Mutating a nanobody against Robertkochia thioredoxin

The target is thioredoxin from Robertkochia: MNSVEGILFSGKNCGICTALKPKLSEVMNTYPGIDYRVVIAEEDPALAASHTVFNVPVLLILAEGREFRRYHGAFSLNEVKNDIDRLLSLMGD

The starting nanobody, numbered sequentially along its chain, is: EVQLVESGGGLVQPGGSLRLSCAASGRTSSIIRAGWFRQAPGKGRELVASIGMRDGSTYYPDSVEGRFTISRDNAKRMVYLQMNSLRAEDTAVYYCAALVSIRGRVSQSYWGQGTQVTVSS

Structure prediction before any mutation:
């Protein structure tokens, strides 16, 4: 199975991030094959820079280390689910 | 595609100031956010400031807040970084970067070549 990774870049004082985290965690838990993590951008600036993260929140979905989708600000969790489903279908077999 | 060219780097004494400029060309209307990263010798690249190209919203990490100011001039296709109260720790190559949205989902980033800032007594 090819690797799929989710990274949520969050911040120490980010109200949108606080509201988003639990809802996004519920979505990502329905995909046990996806390696999902939350990164506090202020605590790992080099990682955030390597993905050109300019502010928070930003969700990245990576396939084999390459950016498949990027979501910032207020975004639809249904859109995230649909995009992941499509990605996994394209990578199947 | 977008091209970014930095200028304004140089040698400055501690406590001094520099203003960096980033000139953008190409399809600049699709840039959603731009900013400055820096990379000191032997260290990873880190964000120092960013600005939203439509709403003007800014973001600064704690290490530079109060000393650096990002601004934009959309008519001239310019992004600026004013750096004040410079310290030896600010010595780095400074890169301009831009994030472009393609159909609102897939992003492309563009980077300039970098400009050296050296703070030395």
């Amino acid at each position: 199975m090819n690797s799929v990774e989710g990274i949520l870049f969050s911040g120490k004082n980010c109200g949108i991030c606080t509201a988003l985290k639990p809802k996004l965690s519920e979505v990502m838990n329905t995909y046990p094959g996806i390696d999902y993590r939350v990164v506090i951008a202020e605590e790992d600036p080099a990682l955030a820079a390597s993905h050109t993260v300019f502010n928070v929140p930003v969700l990245l979905i990576l396939a084999e280390g390459r950016e498949f989708r990027r979501y910032h600000g207020a975004f639809s969790l249904n859109e995230v689910k649909n995009d992941i489903d499509r990605l996994l279908s394209l990578m199947g077999d | 595609e977008v091209q970014l060219v930095e200028s304004g780097g140089g040698l400055v004494q501690p406590g001094g100031s520099l203003r960096l400029s980033c000139a953008a060309s190409g399809r600049t209307s699709s840039i959603i956010r731009a900013g400055w990263f820096r990379q000191a010798p032997g260290k990873g690249r880190e964000l120092v400031a960013s600005i939203g190209m439509r709403d003007g919203s800014t973001y600064y990490p704690d290490s530079v807040e109060g000393r650096f100011t990002i601004s934009r001039d959309n008519a001239k296709r310019m992004v600026y970084l004013q750096m004040n109260s410079l310290r030896a720790e600010d010595t780095a190559v400074y890169y301009c970067a831009a994030l472009v949205s393609i159909r609102g989902r897939v992003s492309q980033s563009y980077w300039g070549q970098g400009t050296q800032v050296t703070v030395s007594s």

All structures and effects on binding here are computed predictions, and none has been tested by experiment.

Consider Arg105 to Ser in the binder's CDR3, with the starting design as the reference. Does it raise, lower, or preserve predicted binding? It lowers it. Arg105 forms salt bridges with the target's Glu79 and Asp83 while lying against the like-charged Arg69. Serine gives these up for contacts with target His72 and Phe75, including backbone hydrogen bonding to His72. Binder Arg103 takes over the pairing with Glu79, but this apparently does not make up for the missing positive side chain at 105.

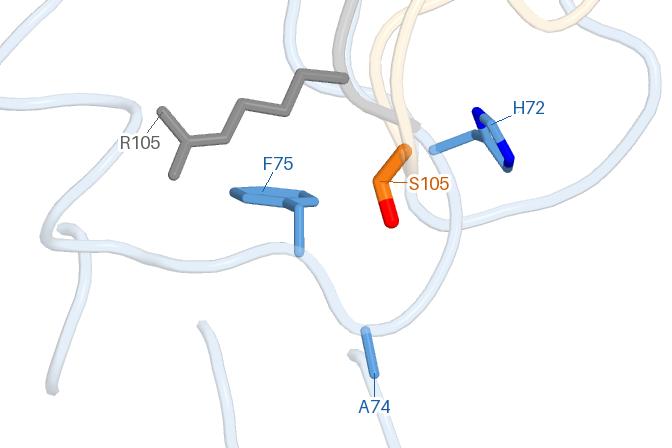
Arg105 to Ser, with the old binder laid onto the new pose, the old side chain in gray, the new in orange, and target His72, Ala74 and Phe75 in blue. The close-ups each come from a single predicted structure, whose polar contacts are dashed; a bond that most other predictions lack is treated as absent in the text.

What is your verdict on Ala34 to Phe in CDR1: a help, a hindrance, or neither? A predicted hindrance. Ala34 only grazes the target's Phe54, and with phenylalanine the binder has no reliable modeled placement. There may be too little room here for an aromatic ring.

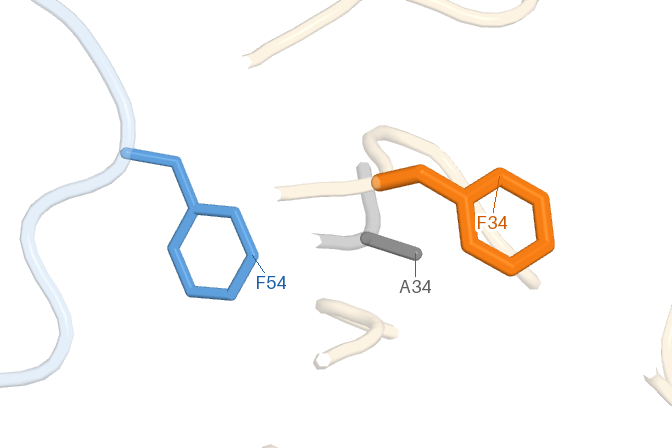
Ala34 to Phe, beside target Phe54.

What happens to binding when Ser50 in CDR2 becomes Leu? It is predicted to fall sharply. Ser50 rests against the target's Phe54 and hydrogen bonds to its backbone. Leucine is larger and lacks the hydroxyl for that bond, which may be why no convincing complex emerges.

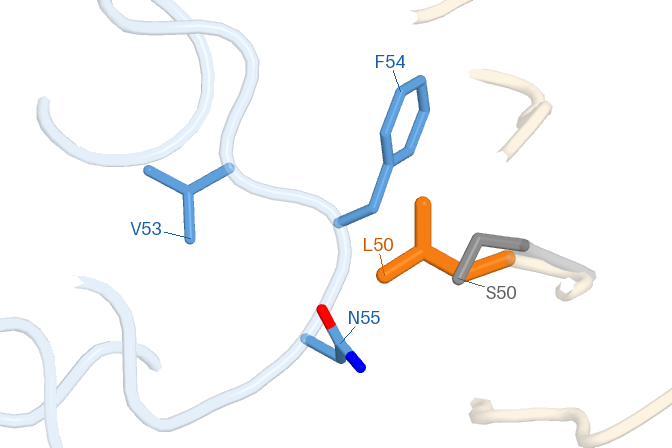
Ser50 to Leu, laid onto the earlier pose, with target Val53, Phe54 and Asn55.

Consider Arg33 to Ile in CDR1. Does it raise, lower, or preserve binding? It lowers predicted binding greatly. Arg33 lies along the target's loop residues Phe54 and Asn55, whereas the variant cannot be placed with confidence. Arginine makes no salt bridge here, so its value may lie in a long, flexible reach that the short, branched isoleucine lacks.

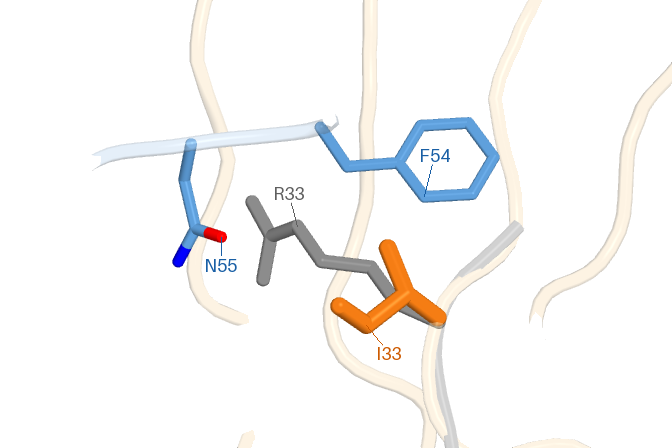
Arg33 to Ile, laid onto the earlier pose, with target Phe54 and Asn55.

Would you call Arg105 to Lys in CDR3 a help, a hindrance, or neither? A help to predicted binding, and this variant becomes the reference. Lysine keeps the positive charge and stays against the target's Arg69, but the salt bridges to Glu79 and Asp83 disappear. Nearby, binder Ser107 gains a hydrogen bond to target Glu67. The loop may settle better along this target strand, though the contacts do not fully explain the gain.

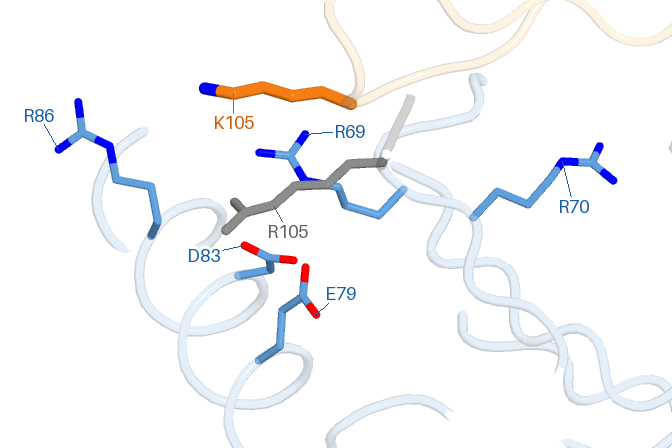
Arg105 to Lys, with target Arg69, Arg70, Glu79, Asp83 and Arg86.

What happens to binding with Ser107 to Thr in CDR3? It is expected to stay about level, and the reference keeps serine. Threonine retains the hydrogen bond to target Glu67 and also bonds to Arg70. Binder Lys105 gains contact with target Tyr71 and a salt bridge to Glu79, while binder Arg45 loses its backbone hydrogen bond to target Ala46. Either small hydroxyl-bearing side chain seems to suit the position.

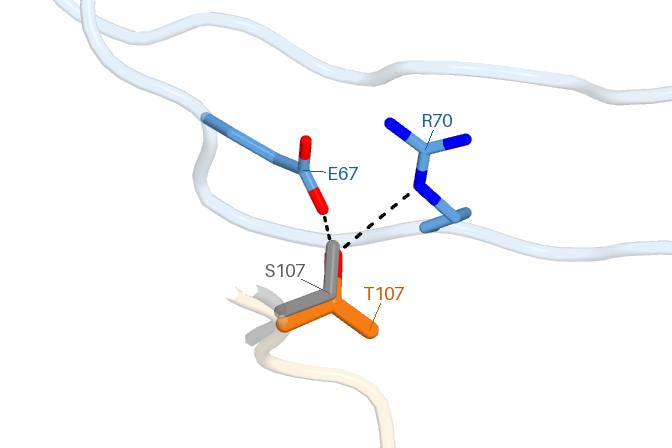
Ser107 to Thr, with target Glu67 and Arg70.

Consider Ala34 to Val in CDR1. Does it raise, lower, or preserve binding? It lowers it steeply in the prediction. Both residues make only glancing contact with target Phe54, so the contacts do not explain the loss. Since phenylalanine also fares worse, position 34 may need to stay small for its neighbors to sit properly.

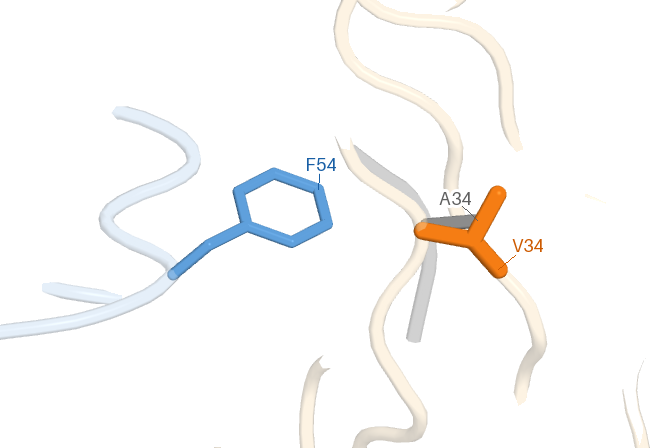
Ala34 to Val, beside target Phe54.

How do you judge Ser107 to Asp in CDR3: a help, a hindrance, or neither? A large predicted hindrance. Aspartate touches the target's Arg70 but loses the hydrogen bond to Glu67, plausibly because the two acids repel. Binder Leu99 also loses contact with Arg70, and binder Ser109 and Arg45 lose their hydrogen bonds to target Thr52 and Ala46. New links from binder Tyr59 to target Glu42 and from Lys105 to target Glu79 do not compensate.

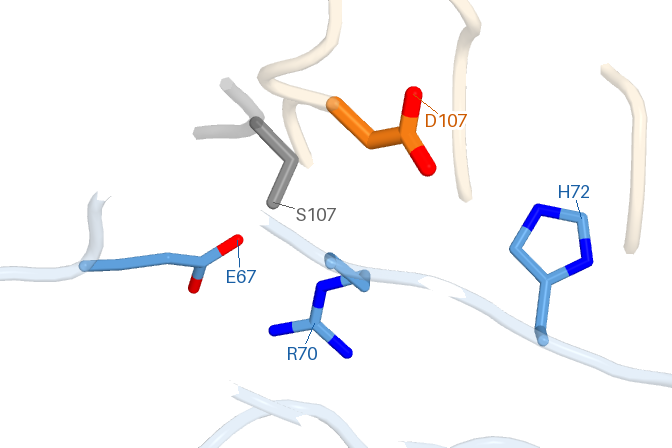
Ser107 to Asp, with target Glu67, Arg70 and His72.

What happens to binding when Ser50 in CDR2 becomes Val? It is predicted to drop a long way, and the modeled complex becomes uncertain. Valine is smaller than leucine, but its side chain is just as unable to hydrogen bond to the backbone of target Phe54. Together, the two rounds suggest that this spot needs serine's hydroxyl, its small size, or both.

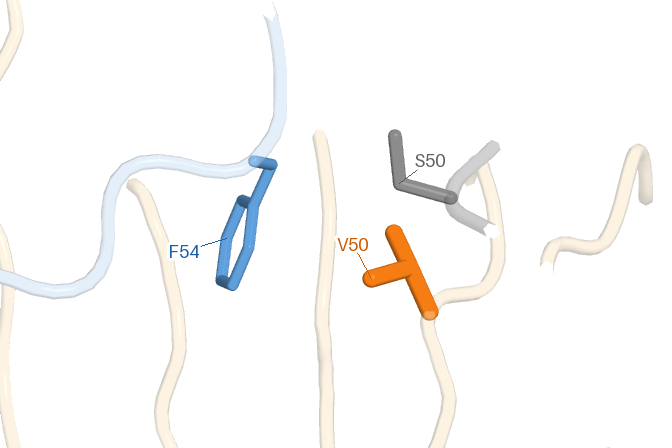
Ser50 to Val, beside target Phe54.

Consider Ala98 to Met in CDR3. Does it raise, lower, or preserve binding? It lowers computed binding severely, leaving no dependable arrangement to inspect. Ala98 hardly meets the target's Phe54, but its binder neighbors Ala97 and Leu99 both press against that residue. A long side chain between them may disturb the base of the loop.

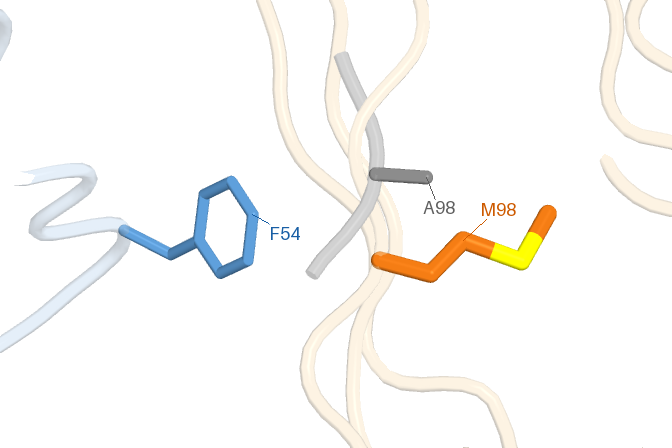
Ala98 to Met, beside target Phe54.

What is your verdict on Leu99 to Arg in CDR3: a help, a hindrance, or neither? A major hindrance to predicted binding. Leu99 sits against the target's Phe54 and Arg70, and the variant finds no trustworthy fit. A likely reason is that a compact hydrophobic contact is replaced by a longer side chain carrying a positive charge toward Arg70.

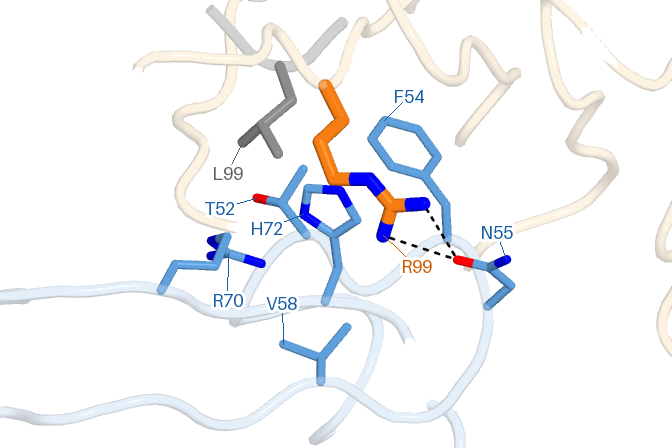
Leu99 to Arg, with target Thr52, Phe54, Asn55, Val58, Arg70 and His72.

What happens to binding with Val106 to Ala in CDR3? It is predicted to go up, and Ala106 joins Lys105 in the reference. Valine only brushes the target's Phe68, while alanine lightly meets Glu67, Phe68 and Arg69. The clearer change is next door, where binder Lys105 gains a backbone-to-backbone hydrogen bond with target Arg70 and a salt bridge with Glu79. Trimming the side chain may let the loop lie closer to the target's strand.

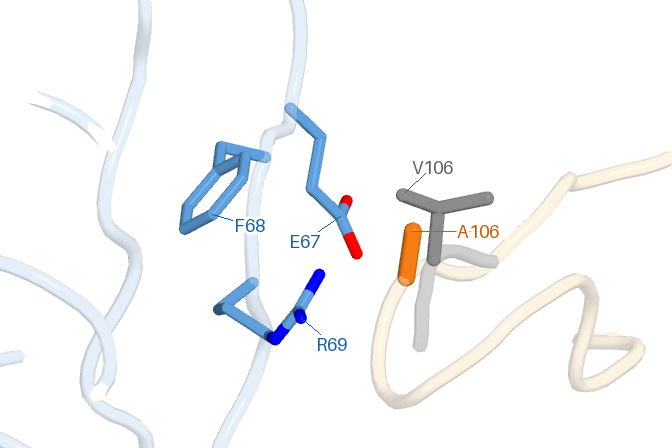
Val106 to Ala, with target Glu67, Phe68 and Arg69.

Consider Leu99 to Gly in CDR3. Does it raise, lower, or preserve binding? It lowers predicted binding drastically. In the current reference, Leu99 nestles among the target's Thr52, Phe54 and Arg70. Glycine removes that side chain and makes the backbone more flexible, either of which could explain why the binder's position becomes uncertain.

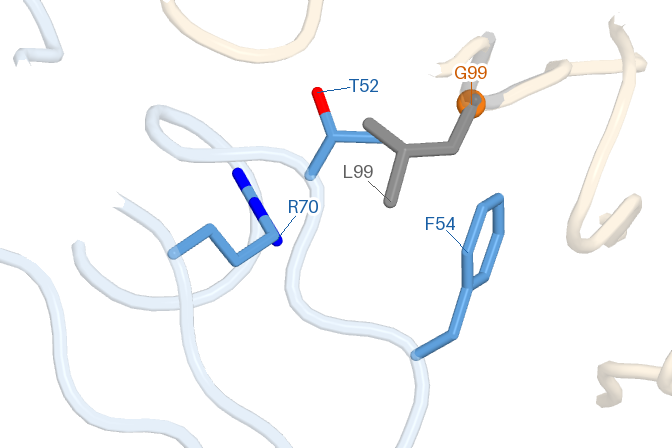
Leu99 to Gly, laid onto the earlier pose, with target Thr52, Phe54 and Arg70.

Would you call Ile32 to Tyr in CDR1 a help, a hindrance, or neither? A predicted help, so the reference now carries Tyr32 with Lys105 and Ala106. Isoleucine has no consistent contact with the target, while tyrosine just reaches its Arg70 and His72. Binder Ser107 meanwhile loses its side-chain hydrogen bonds to target Glu67 and Arg70. The ring may fill out the edge of the interface, but such light contact is only a weak explanation.

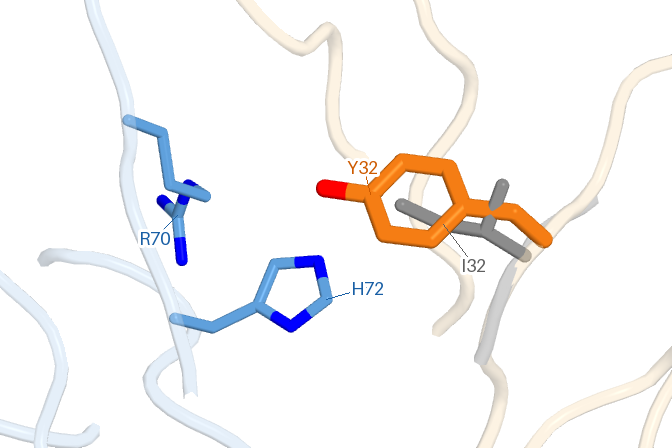
Ile32 to Tyr, with target Arg70 and His72.

What happens to binding when Leu99 in CDR3 becomes Glu? It is expected to fall substantially. Glutamate still meets the target's Phe54 and Arg70 but loses Thr52, and it forms no salt bridge with Arg70. Binder Arg45, Glu46 and Tyr59 lose interactions with target Ala46, Pro45 and Asn55, although binder Arg103 gains salt bridges to target Glu79 and Asp83. Charge of either sign seems a poor substitute for leucine beside Phe54.

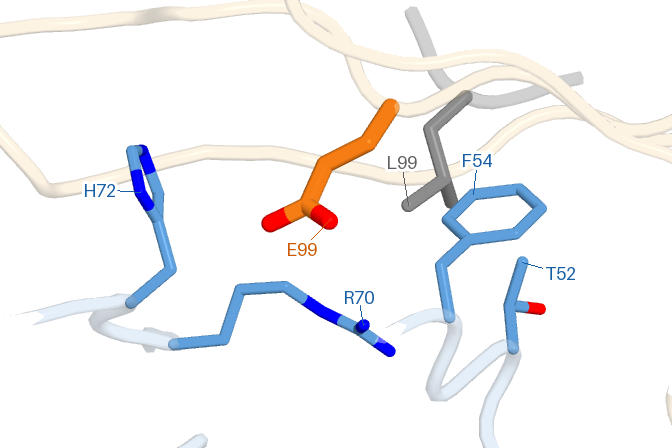
Leu99 to Glu, with target Thr52, Phe54, Arg70 and His72.

Consider Ser107 to Gly in CDR3. Does it raise, lower, or preserve binding? It lowers modeled binding greatly. The backbone hydrogen bond to target Glu67 survives, and binder Tyr32 and Arg33 gain interactions with target His72 and Asn55. However, binder Leu99 loses contact with target Thr52, and Lys105 loses a salt bridge to target Asp83. Glycine may loosen the loop enough to unsettle contacts some distance away.

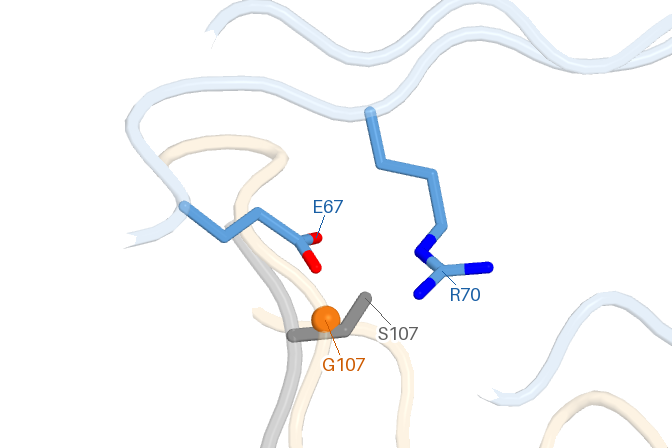
Ser107 to Gly, with target Glu67 and Arg70.

How do you judge Lys105 to Arg in CDR3: a help, a hindrance, or neither? Neither, really, in the prediction, and the reference keeps lysine. Both residues lie against target Arg69, bond to the backbone of Arg70 and pair with Glu79. Arginine adds contact with target Tyr71 but drops the salt bridge to Asp83. Lysine's earlier advantage thus appears to depend on the surrounding sequence, which now includes Tyr32 and Ala106.

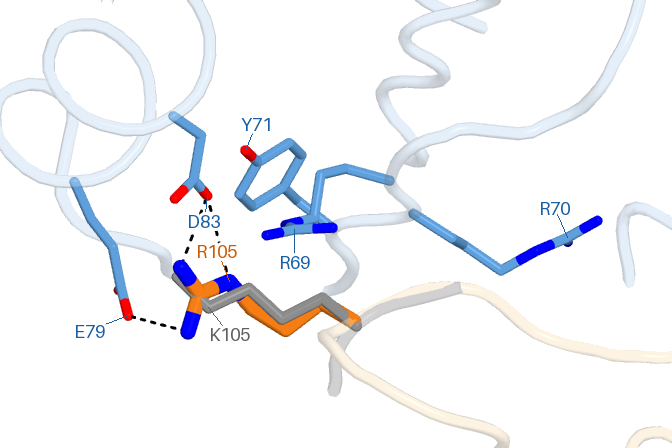
Lys105 to Arg, with target Arg69, Arg70, Tyr71, Glu79 and Asp83.

What happens to binding with Leu99 to Tyr in CDR3? It is predicted to go far down, with no well-defined complex. Tyrosine offers plenty of nonpolar surface, but its rigid ring and hydroxyl may not fit the space leucine occupies among target Thr52, Phe54 and Arg70.

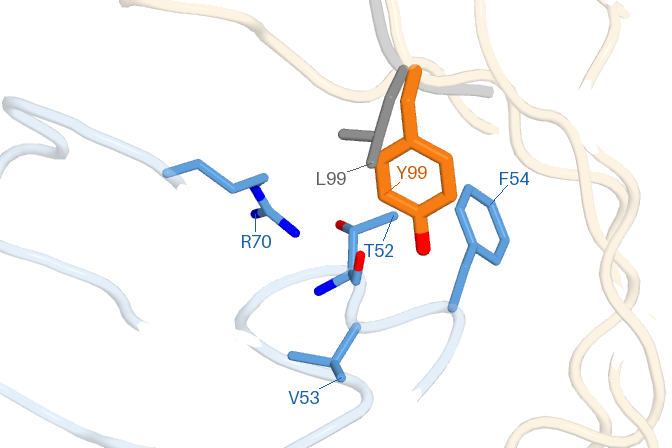
Leu99 to Tyr, laid onto the earlier pose, with target Thr52, Val53, Phe54 and Arg70.

The best design overall combines the mutations Ile32 to Tyr, Arg105 to Lys and Val106 to Ala. Its interface is modeled with confidence, and it is predicted to bind far better than the starting nanobody.

Its sequence is: EVQLVESGGGLVQPGGSLRLSCAASGRTSSIYRAGWFRQAPGKGRELVASIGMRDGSTYYPDSVEGRFTISRDNAKRMVYLQMNSLRAEDTAVYYCAALVSIRGKASQSYWGQGTQVTVSS

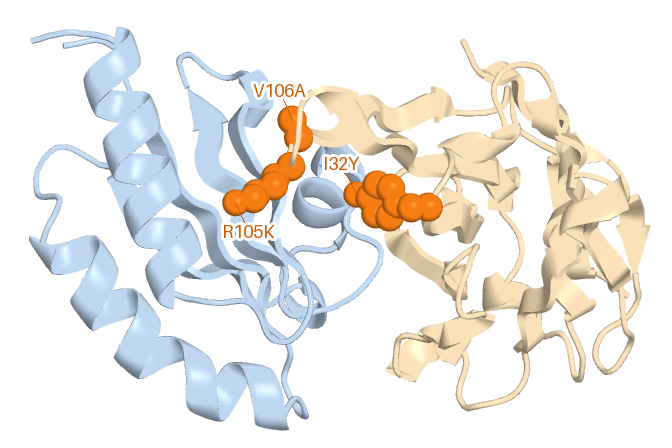
The whole final complex, with the target in pale blue, the binder in pale orange, and the side chains that differ from the start as orange spheres.

The predictions favor a binder that closely surrounds the target's Phe54. Binder Arg33, Phe37, Leu47, Ser50, Ala97 and Leu99 all meet it, while Ser109 and Trp111 lie against nearby target Thr52. Among the positions varied, 99 favors a medium-sized aliphatic side chain, with leucine far ahead of charged, aromatic or glycine replacements. Position 50 favors a small hydrogen-bonding serine, position 33 favors long arginine over isoleucine, and the alanines at 34 and 98 are best left small.

Along the target's strand from Glu67 to His72, the predictions favor a CDR3 that can make backbone hydrogen bonds. That means a small alanine at 106, serine or threonine at 107, and a positive side chain at 105 within reach of the target's helix residues Glu79 and Asp83, with tyrosine at 32 in CDR1 alongside. They argue against an acid or glycine at 107, removing the charge at 105, and adding bulk to the small binder residues around the target's Phe54.